# A nanobody against a putative NTP-binding STAS domain protein from Spiribacter salinus

Target sequence: MTANDPAPVLSGEAPGELALAGSLRFADVTGLLETLPVGAGAYQVDLSGLGAVDSAGVALILEWRLRLEAAGGTLTITNPPQRLVRLAGIGGVAKLLGLKTNEWGTADA

Starting nanobody, numbered sequentially along the chain: EVQLVESGGGLVQPGGSLRLSCAASGVTFSDYGMGWFRQAPGKGREFVATHEVYRGSGRTNYADSVKGRFTISRDNAGNSVYLQMNSLRAEDTAVYYCLFYVYLGGSRRGRYGYWGQGTQVTVSS

Modelled complex:
């Protein structure tokens, strides 16, 4: 039986407001990178529907941000799961991803 | 343009049943998934069930919280999906959203979706 959590589904308009729902594993990162149309403009991705997430989520957002910035765009993440914020803080990339941490640079550390 | 029409929500007592329906129009895909997520007040959207077809092979998945109580099915002719919800509990109260998704980039991993407007299910005594 595969995991109960579905593979992630991207929705919405690009540039503009998008959402990601489901659970994100490392194997899903390449598919999601290929699904997001990269260009100039403001992209906002709502993560309120994201279930299980690990370091693959940090990798995805970092890569999305880098690709968008190279094309003249911007990326804002809304409603990130607390685990994602903590993982980004441990990896030292929370500020780069635009995610809040405590003043000591780590979530709950 | 993909359009999703949801129906079947309502108010029901604990232990009762409801059947949700969702019809997709404006689509001619042979490989796609359909299913349901739900959202209770103050929470994110939570997976409920999906049924997908990829290269002629069908697959059905359920969240642990609904397994054994909910059954997803589809109408092959009409691009419709149904969710039979039995033994309903107060924690099943939510707005239920139909999801239709397709595969981009030539693989099962590049999923892009469309959401319905949602139908309210309220389980209360």

All structures and binding outcomes here are in silico predictions, not measurements.

## 1. Arg111Glu

The binder's Arg111, in CDR3, packed against the target's Ala7 and Val9 and made a backbone-to-backbone hydrogen bond with target Leu10. Where Arg111Glu was made, predicted affinity fell steeply. The model found no reliable pose, and the starting design remained the current lead. Glutamate both shortened the side chain and reversed its charge, and either could have been responsible.

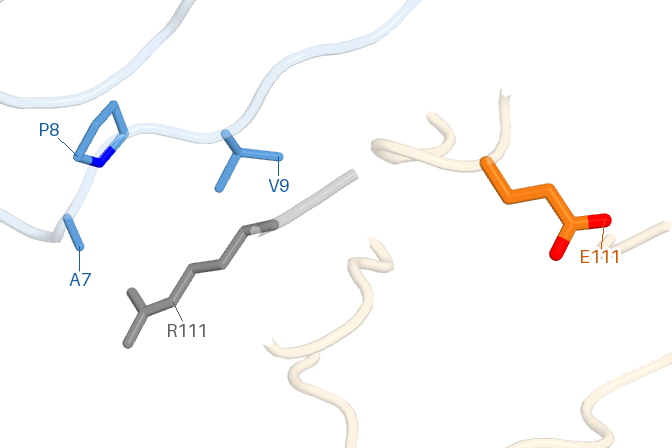
Arg111Glu laid onto the earlier design's pose beside target Ala7, Pro8 and Val9, with the old side chain gray, the new one orange and target residues blue. These views use one predicted model apiece and draw its polar contacts as dashes; some don't hold up in repeat predictions, and the text doesn't count them.

## 2. Gly113Ser

The binder's Gly113, also in CDR3, hydrogen-bonded through its backbone to that of target Leu10. Upon Gly113Ser, the complex was predicted to form far less readily, and the substitution was dropped. No dependable binding mode emerged. A side chain may have crowded the target strand or disfavored a backbone shape that glycine adopts easily.

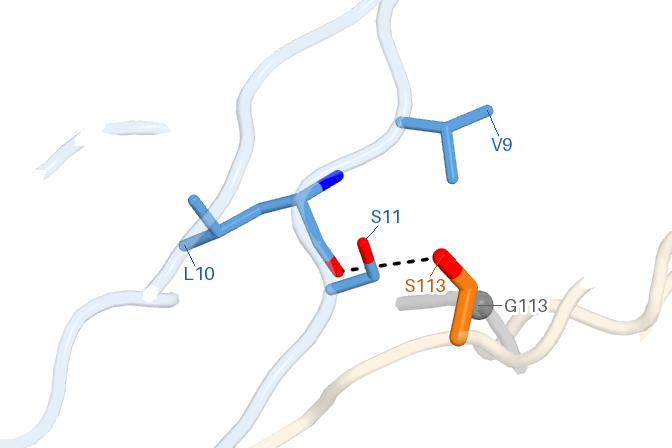
Gly113Ser with target Val9, Leu10 and Ser11.

## 3. Arg111Ser

Serine replaced the binder arginine that lay against target Ala7 and Val9. Under Arg111Ser, modelled binding was much worse, so the current lead stood. The variant could not be placed with confidence. Serine introduced no negative charge, which suggested that losing arginine was itself costly.

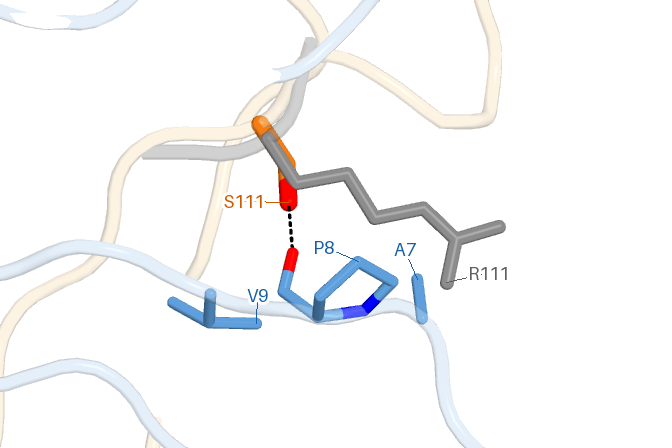
Arg111Ser with target Ala7, Pro8 and Val9.

## 4. Tyr101Trp

The binder's Tyr101, in CDR3, rested on target Val9. With Tyr101Trp, computed affinity climbed, and the variant became the current lead. Tryptophan touched the same valine and gained no new partner. Its broader ring probably covered that nonpolar side chain more fully.

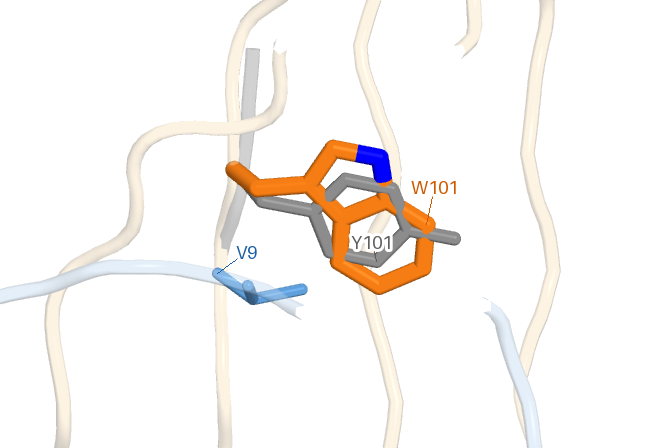
Tyr101Trp with target Val9.

## 5. Tyr112Phe

The binder's Tyr112, in CDR3, packed against target Leu10, Ser11 and Thr35 and hydrogen-bonded to the backbone of Gly12. Upon Tyr112Phe, the complex was expected to form about as readily, and tyrosine was retained. Phenylalanine kept the packing but lost the hydrogen bond, implying that the ring mattered more than the hydroxyl.

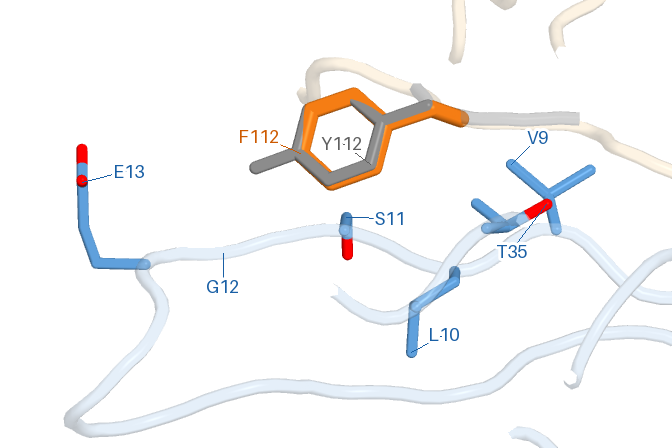
Tyr112Phe with target Val9 through Glu13 and Thr35.

## 6. Arg111Met

Methionine was tried in place of the binder's Arg111, which still contacted target Ala7, Val9 and Leu10. Under Arg111Met, predicted binding was far worse, and the current lead was unchanged. No credible complex was obtained. A long, flexible but uncharged chain apparently could not stand in for arginine.

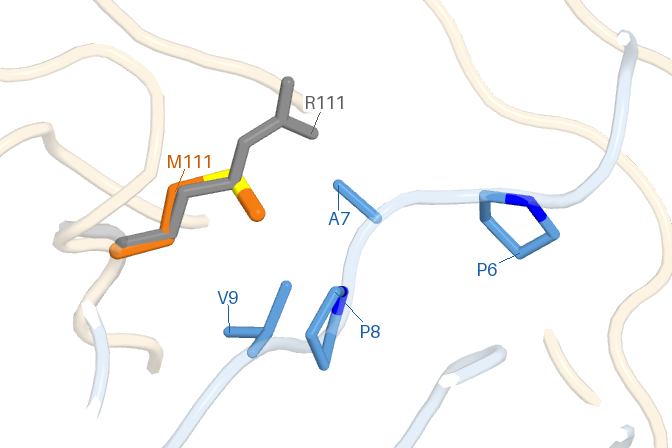
Arg111Met with target Pro6 through Val9.

## 7. Gly113Ser

The binder's Gly113, paired with the backbone of target Leu10, was again changed to serine, now alongside Trp101. Where Gly113Ser was made, modelled affinity dropped sharply, and glycine stayed. The pose was again uncertain, so the gain at position 101 had not made serine tolerable.

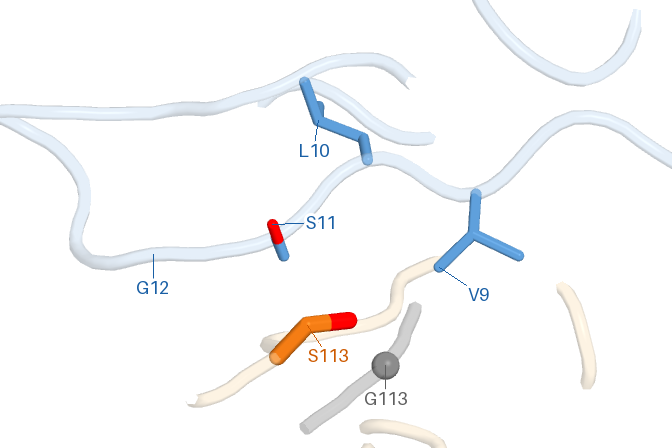
Gly113Ser with target Val9 through Gly12.

## 8. Gly113Thr

Threonine replaced the same binder glycine opposite target Leu10. Upon Gly113Thr, the predicted complex formed far less readily, and the variant was set aside. It had no trustworthy pose. Like serine, the branched threonine may have kept the two backbones from approaching closely enough to pair.

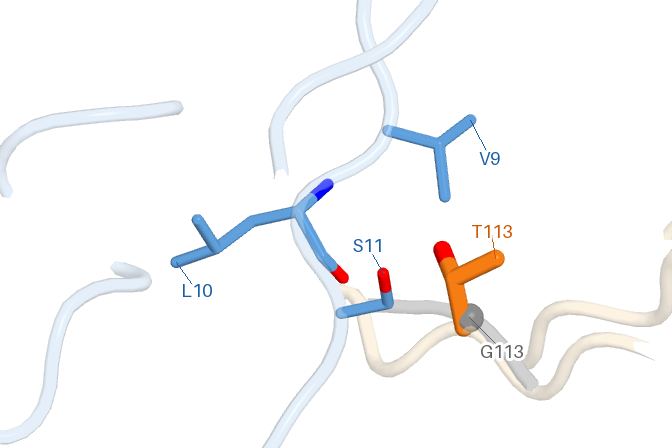
Gly113Thr laid onto the earlier design's pose, with target Val9, Leu10 and Ser11.

## 9. Gly110Ser

The binder's Gly110, in CDR3, only grazed Gly31 and Thr35 on a target helix. Under Gly110Ser, computed binding was better, and this became the current lead. Serine packed against Gly31 and hydrogen-bonded to both its backbone and Glu34. A small polar side chain seemed well suited to these nearby acceptors.

Elsewhere, binder Arg45 gained a backbone hydrogen bond with target Ser48, while binder Asn61 and Leu104 settled against target Asn4 and Thr35, respectively. These shifts may have contributed.

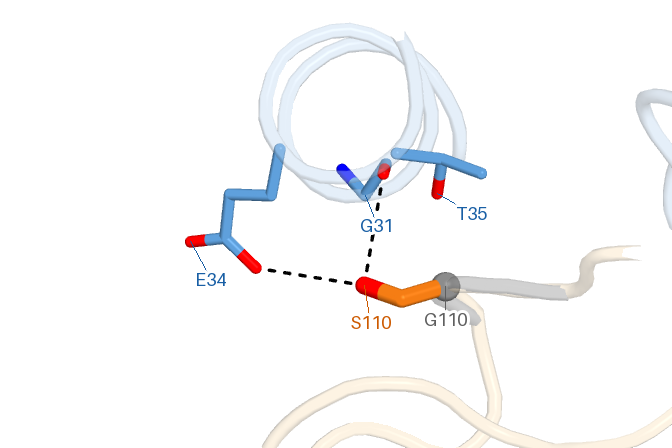
Gly110Ser with target Gly31, Glu34 and Thr35.

## 10. Tyr112Trp

Tryptophan replaced the binder's Tyr112, which lay on target Leu10, Ser11 and Thr35 and bonded to the Gly12 backbone. With Tyr112Trp, predicted affinity rose, and the substitution joined Trp101 and Ser110 in the current lead. The indole kept the earlier packing and extended it to Gly12 and Leu18. Fuller coverage between the target's strands and helix likely outweighed losing the Gly12 hydrogen bond and binder Ser110's packing on target Gly31.

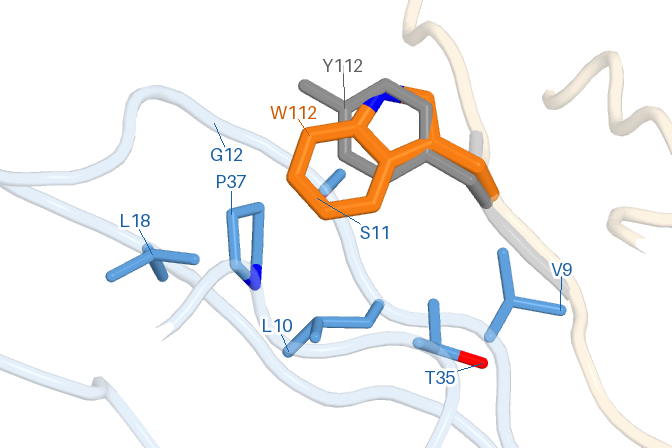
Tyr112Trp with target Val9 through Gly12, Leu18, Thr35 and Pro37.

## 11. Leu104Thr

The binder's Leu104, in CDR3, made only glancing contact with target Thr35 in the current lead. Upon Leu104Thr, the modelled complex formed about as readily, and leucine was kept. Threonine brushed Thr35 just as lightly, suggesting that this side chain contributed little.

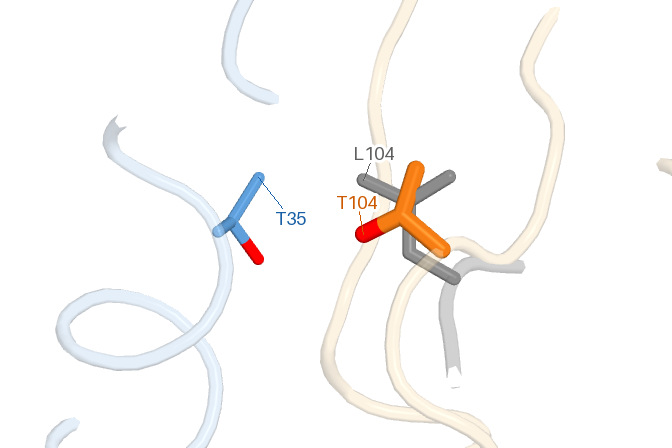
Leu104Thr with target Thr35.

## 12. Arg111Tyr

Tyrosine replaced the binder's Arg111, which packed along target Ala7 and Val9 and bonded to the Leu10 backbone. Under Arg111Tyr, binding was predicted to be much worse, and the substitution was discarded. The model did not settle on a pose. Aromatic bulk, helpful at positions 101 and 112, seemingly could not replace a flexible, positively charged chain.

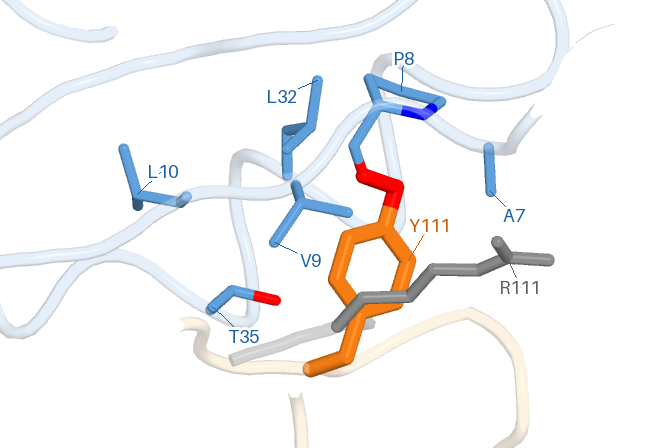
Arg111Tyr with target Ala7 through Leu10, Leu32 and Thr35.

## 13. Arg111Ser

Serine was retried at binder position 111, where arginine still contacted target Ala7, Val9 and Leu10. Where Arg111Ser was made, computed affinity again fell steeply, and the current lead held. This time a pose was obtained: serine hydrogen-bonded to the backbone of target Pro8, but arginine's packing and the Leu10 bond were gone.

Binder framework residues Phe47, Asp64 and Lys67 picked up contacts with target Asn4, which did not compensate. The side chain at 111 may therefore have helped hold its own backbone against the target strand.

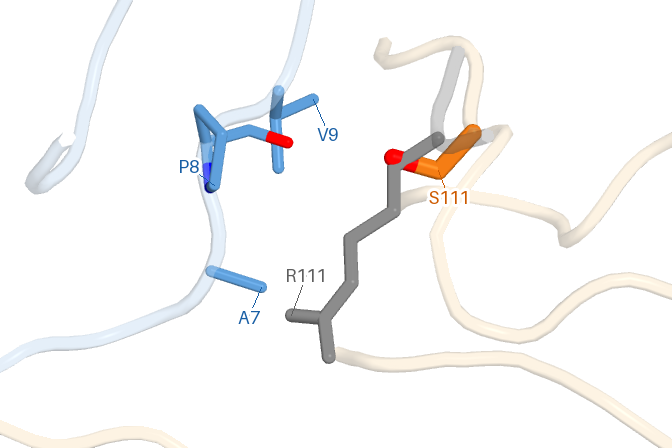
Arg111Ser with target Ala7, Pro8 and Val9.

## 14. Arg111Lys

Lysine, also long and positive, replaced the binder's Arg111 beside target Ala7 and Val9. Upon Arg111Lys, the complex was predicted to form less readily, and arginine stayed. Lysine kept the Val9 packing and Leu10 backbone bond but lost Ala7, while binder Thr50 gained packing on target Pro6.

This was the mildest loss at 111, suggesting that length and positive charge together mattered and that arginine's flat guanidinium added useful contact. Arg111 had no salt bridge to the target, so the contacts did not explain the apparent charge preference.

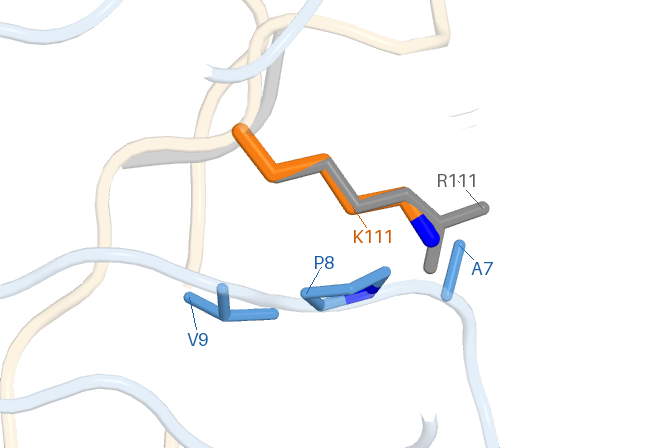
Arg111Lys with target Ala7, Pro8 and Val9.

## 15. Thr50Val

The binder's Thr50, in CDR2, lay at the edge of contact with target Pro6. Under Thr50Val, modelled binding was essentially unaffected, and the substitution was not adopted. Valine, similar in shape but nonpolar, made no persistent target contact, so the position appeared peripheral.

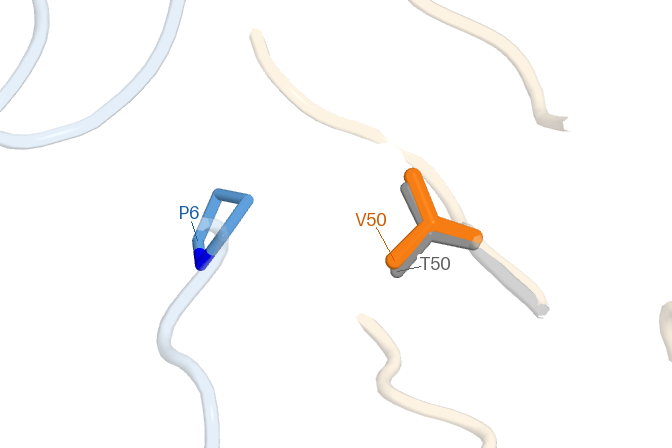
Thr50Val with target Pro6.

## 16. Trp112Ser

The binder's Trp112 covered target Leu10, Ser11, Gly12, Leu18 and Thr35. With Trp112Ser, expected affinity dropped sharply, and tryptophan was retained. No convincing pose remained. Serine was presumably too small and polar to cover a patch that included two leucines.

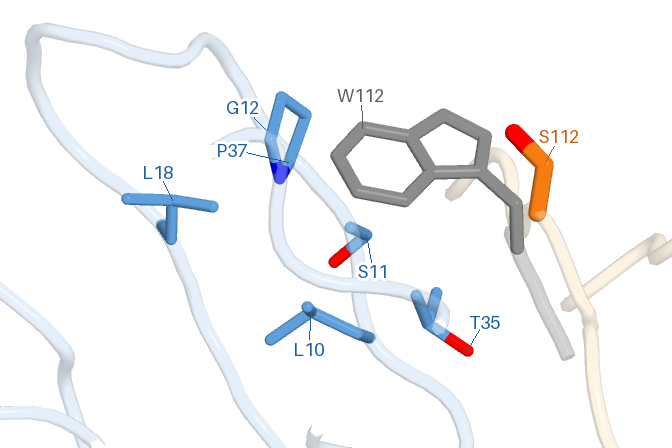
Trp112Ser laid onto the earlier design's pose, with target Leu10, Ser11, Gly12, Leu18, Thr35 and Pro37.

## 17. Trp112Met

Methionine replaced the binder's Trp112 on that same target patch. Upon Trp112Met, the computed complex formed less readily, and the current lead stood. Methionine reached Leu10 and Thr35 but not Ser11, Gly12 or Leu18, and binder Asp64 gained a hydrogen bond to target Asn4. A nonpolar chain apparently recovered only part of what a broad ring provided.

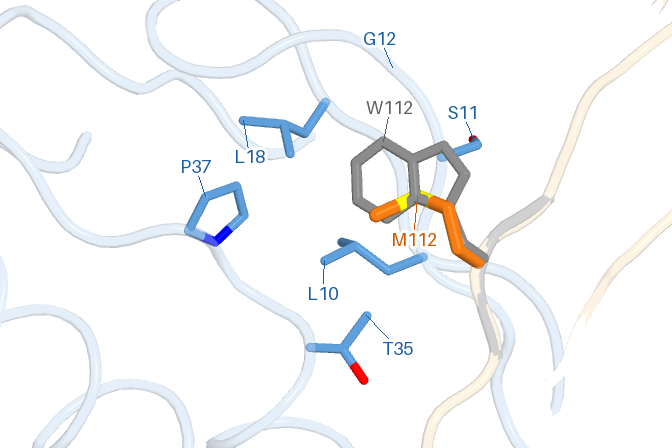
Trp112Met with target Leu10, Ser11, Gly12, Leu18, Thr35 and Pro37.

## The final design and the target's preferences

The best design came from trial 10 and carried Tyr101Trp, Gly110Ser and Tyr112Trp. It was predicted to bind far better than the starting nanobody, with a confidently modelled interface.

Final sequence: EVQLVESGGGLVQPGGSLRLSCAASGVTFSDYGMGWFRQAPGKGREFVATHEVYRGSGRTNYADSVKGRFTISRDNAGNSVYLQMNSLRAEDTAVYYCLFWVYLGGSRRSRWGYWGQGTQVTVSS

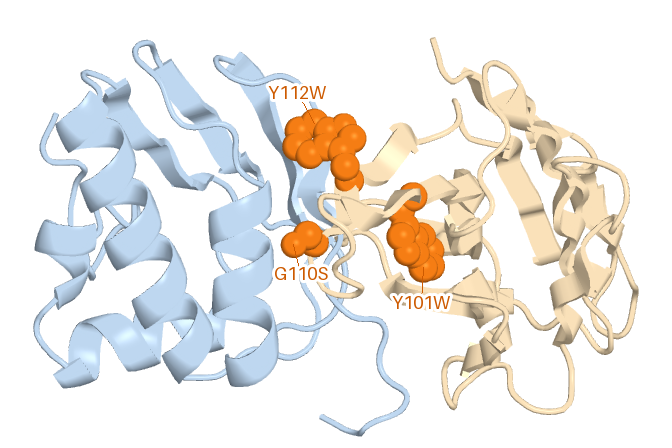
The final complex, with the target pale blue, the binder pale orange and side chains that differ from the start as orange spheres.

The predictions favored a CDR3 held against the target's Val9 to Ser11 strand, with binder Arg111 and Gly113 both bonded to the Leu10 backbone. Around that pairing they favored tryptophan at 101 over target Val9, tryptophan at 112 across target Leu10, Leu18 and Thr35, and a small hydrogen-bonding serine at 110 facing target Gly31 and Glu34.

Other contacts in the final model were never varied, leaving their importance untested. They included binder Arg109's salt bridge to target Asp28, binder Leu99 on target Val9, and binder Trp115 against target Ser11 and Ala21. The single substitutions tried at binder positions 50 and 104 made little predicted difference.

The predictions argued against replacing Arg111, even with lysine, against adding a side chain at 113, and against giving up the aromatic ring at 112.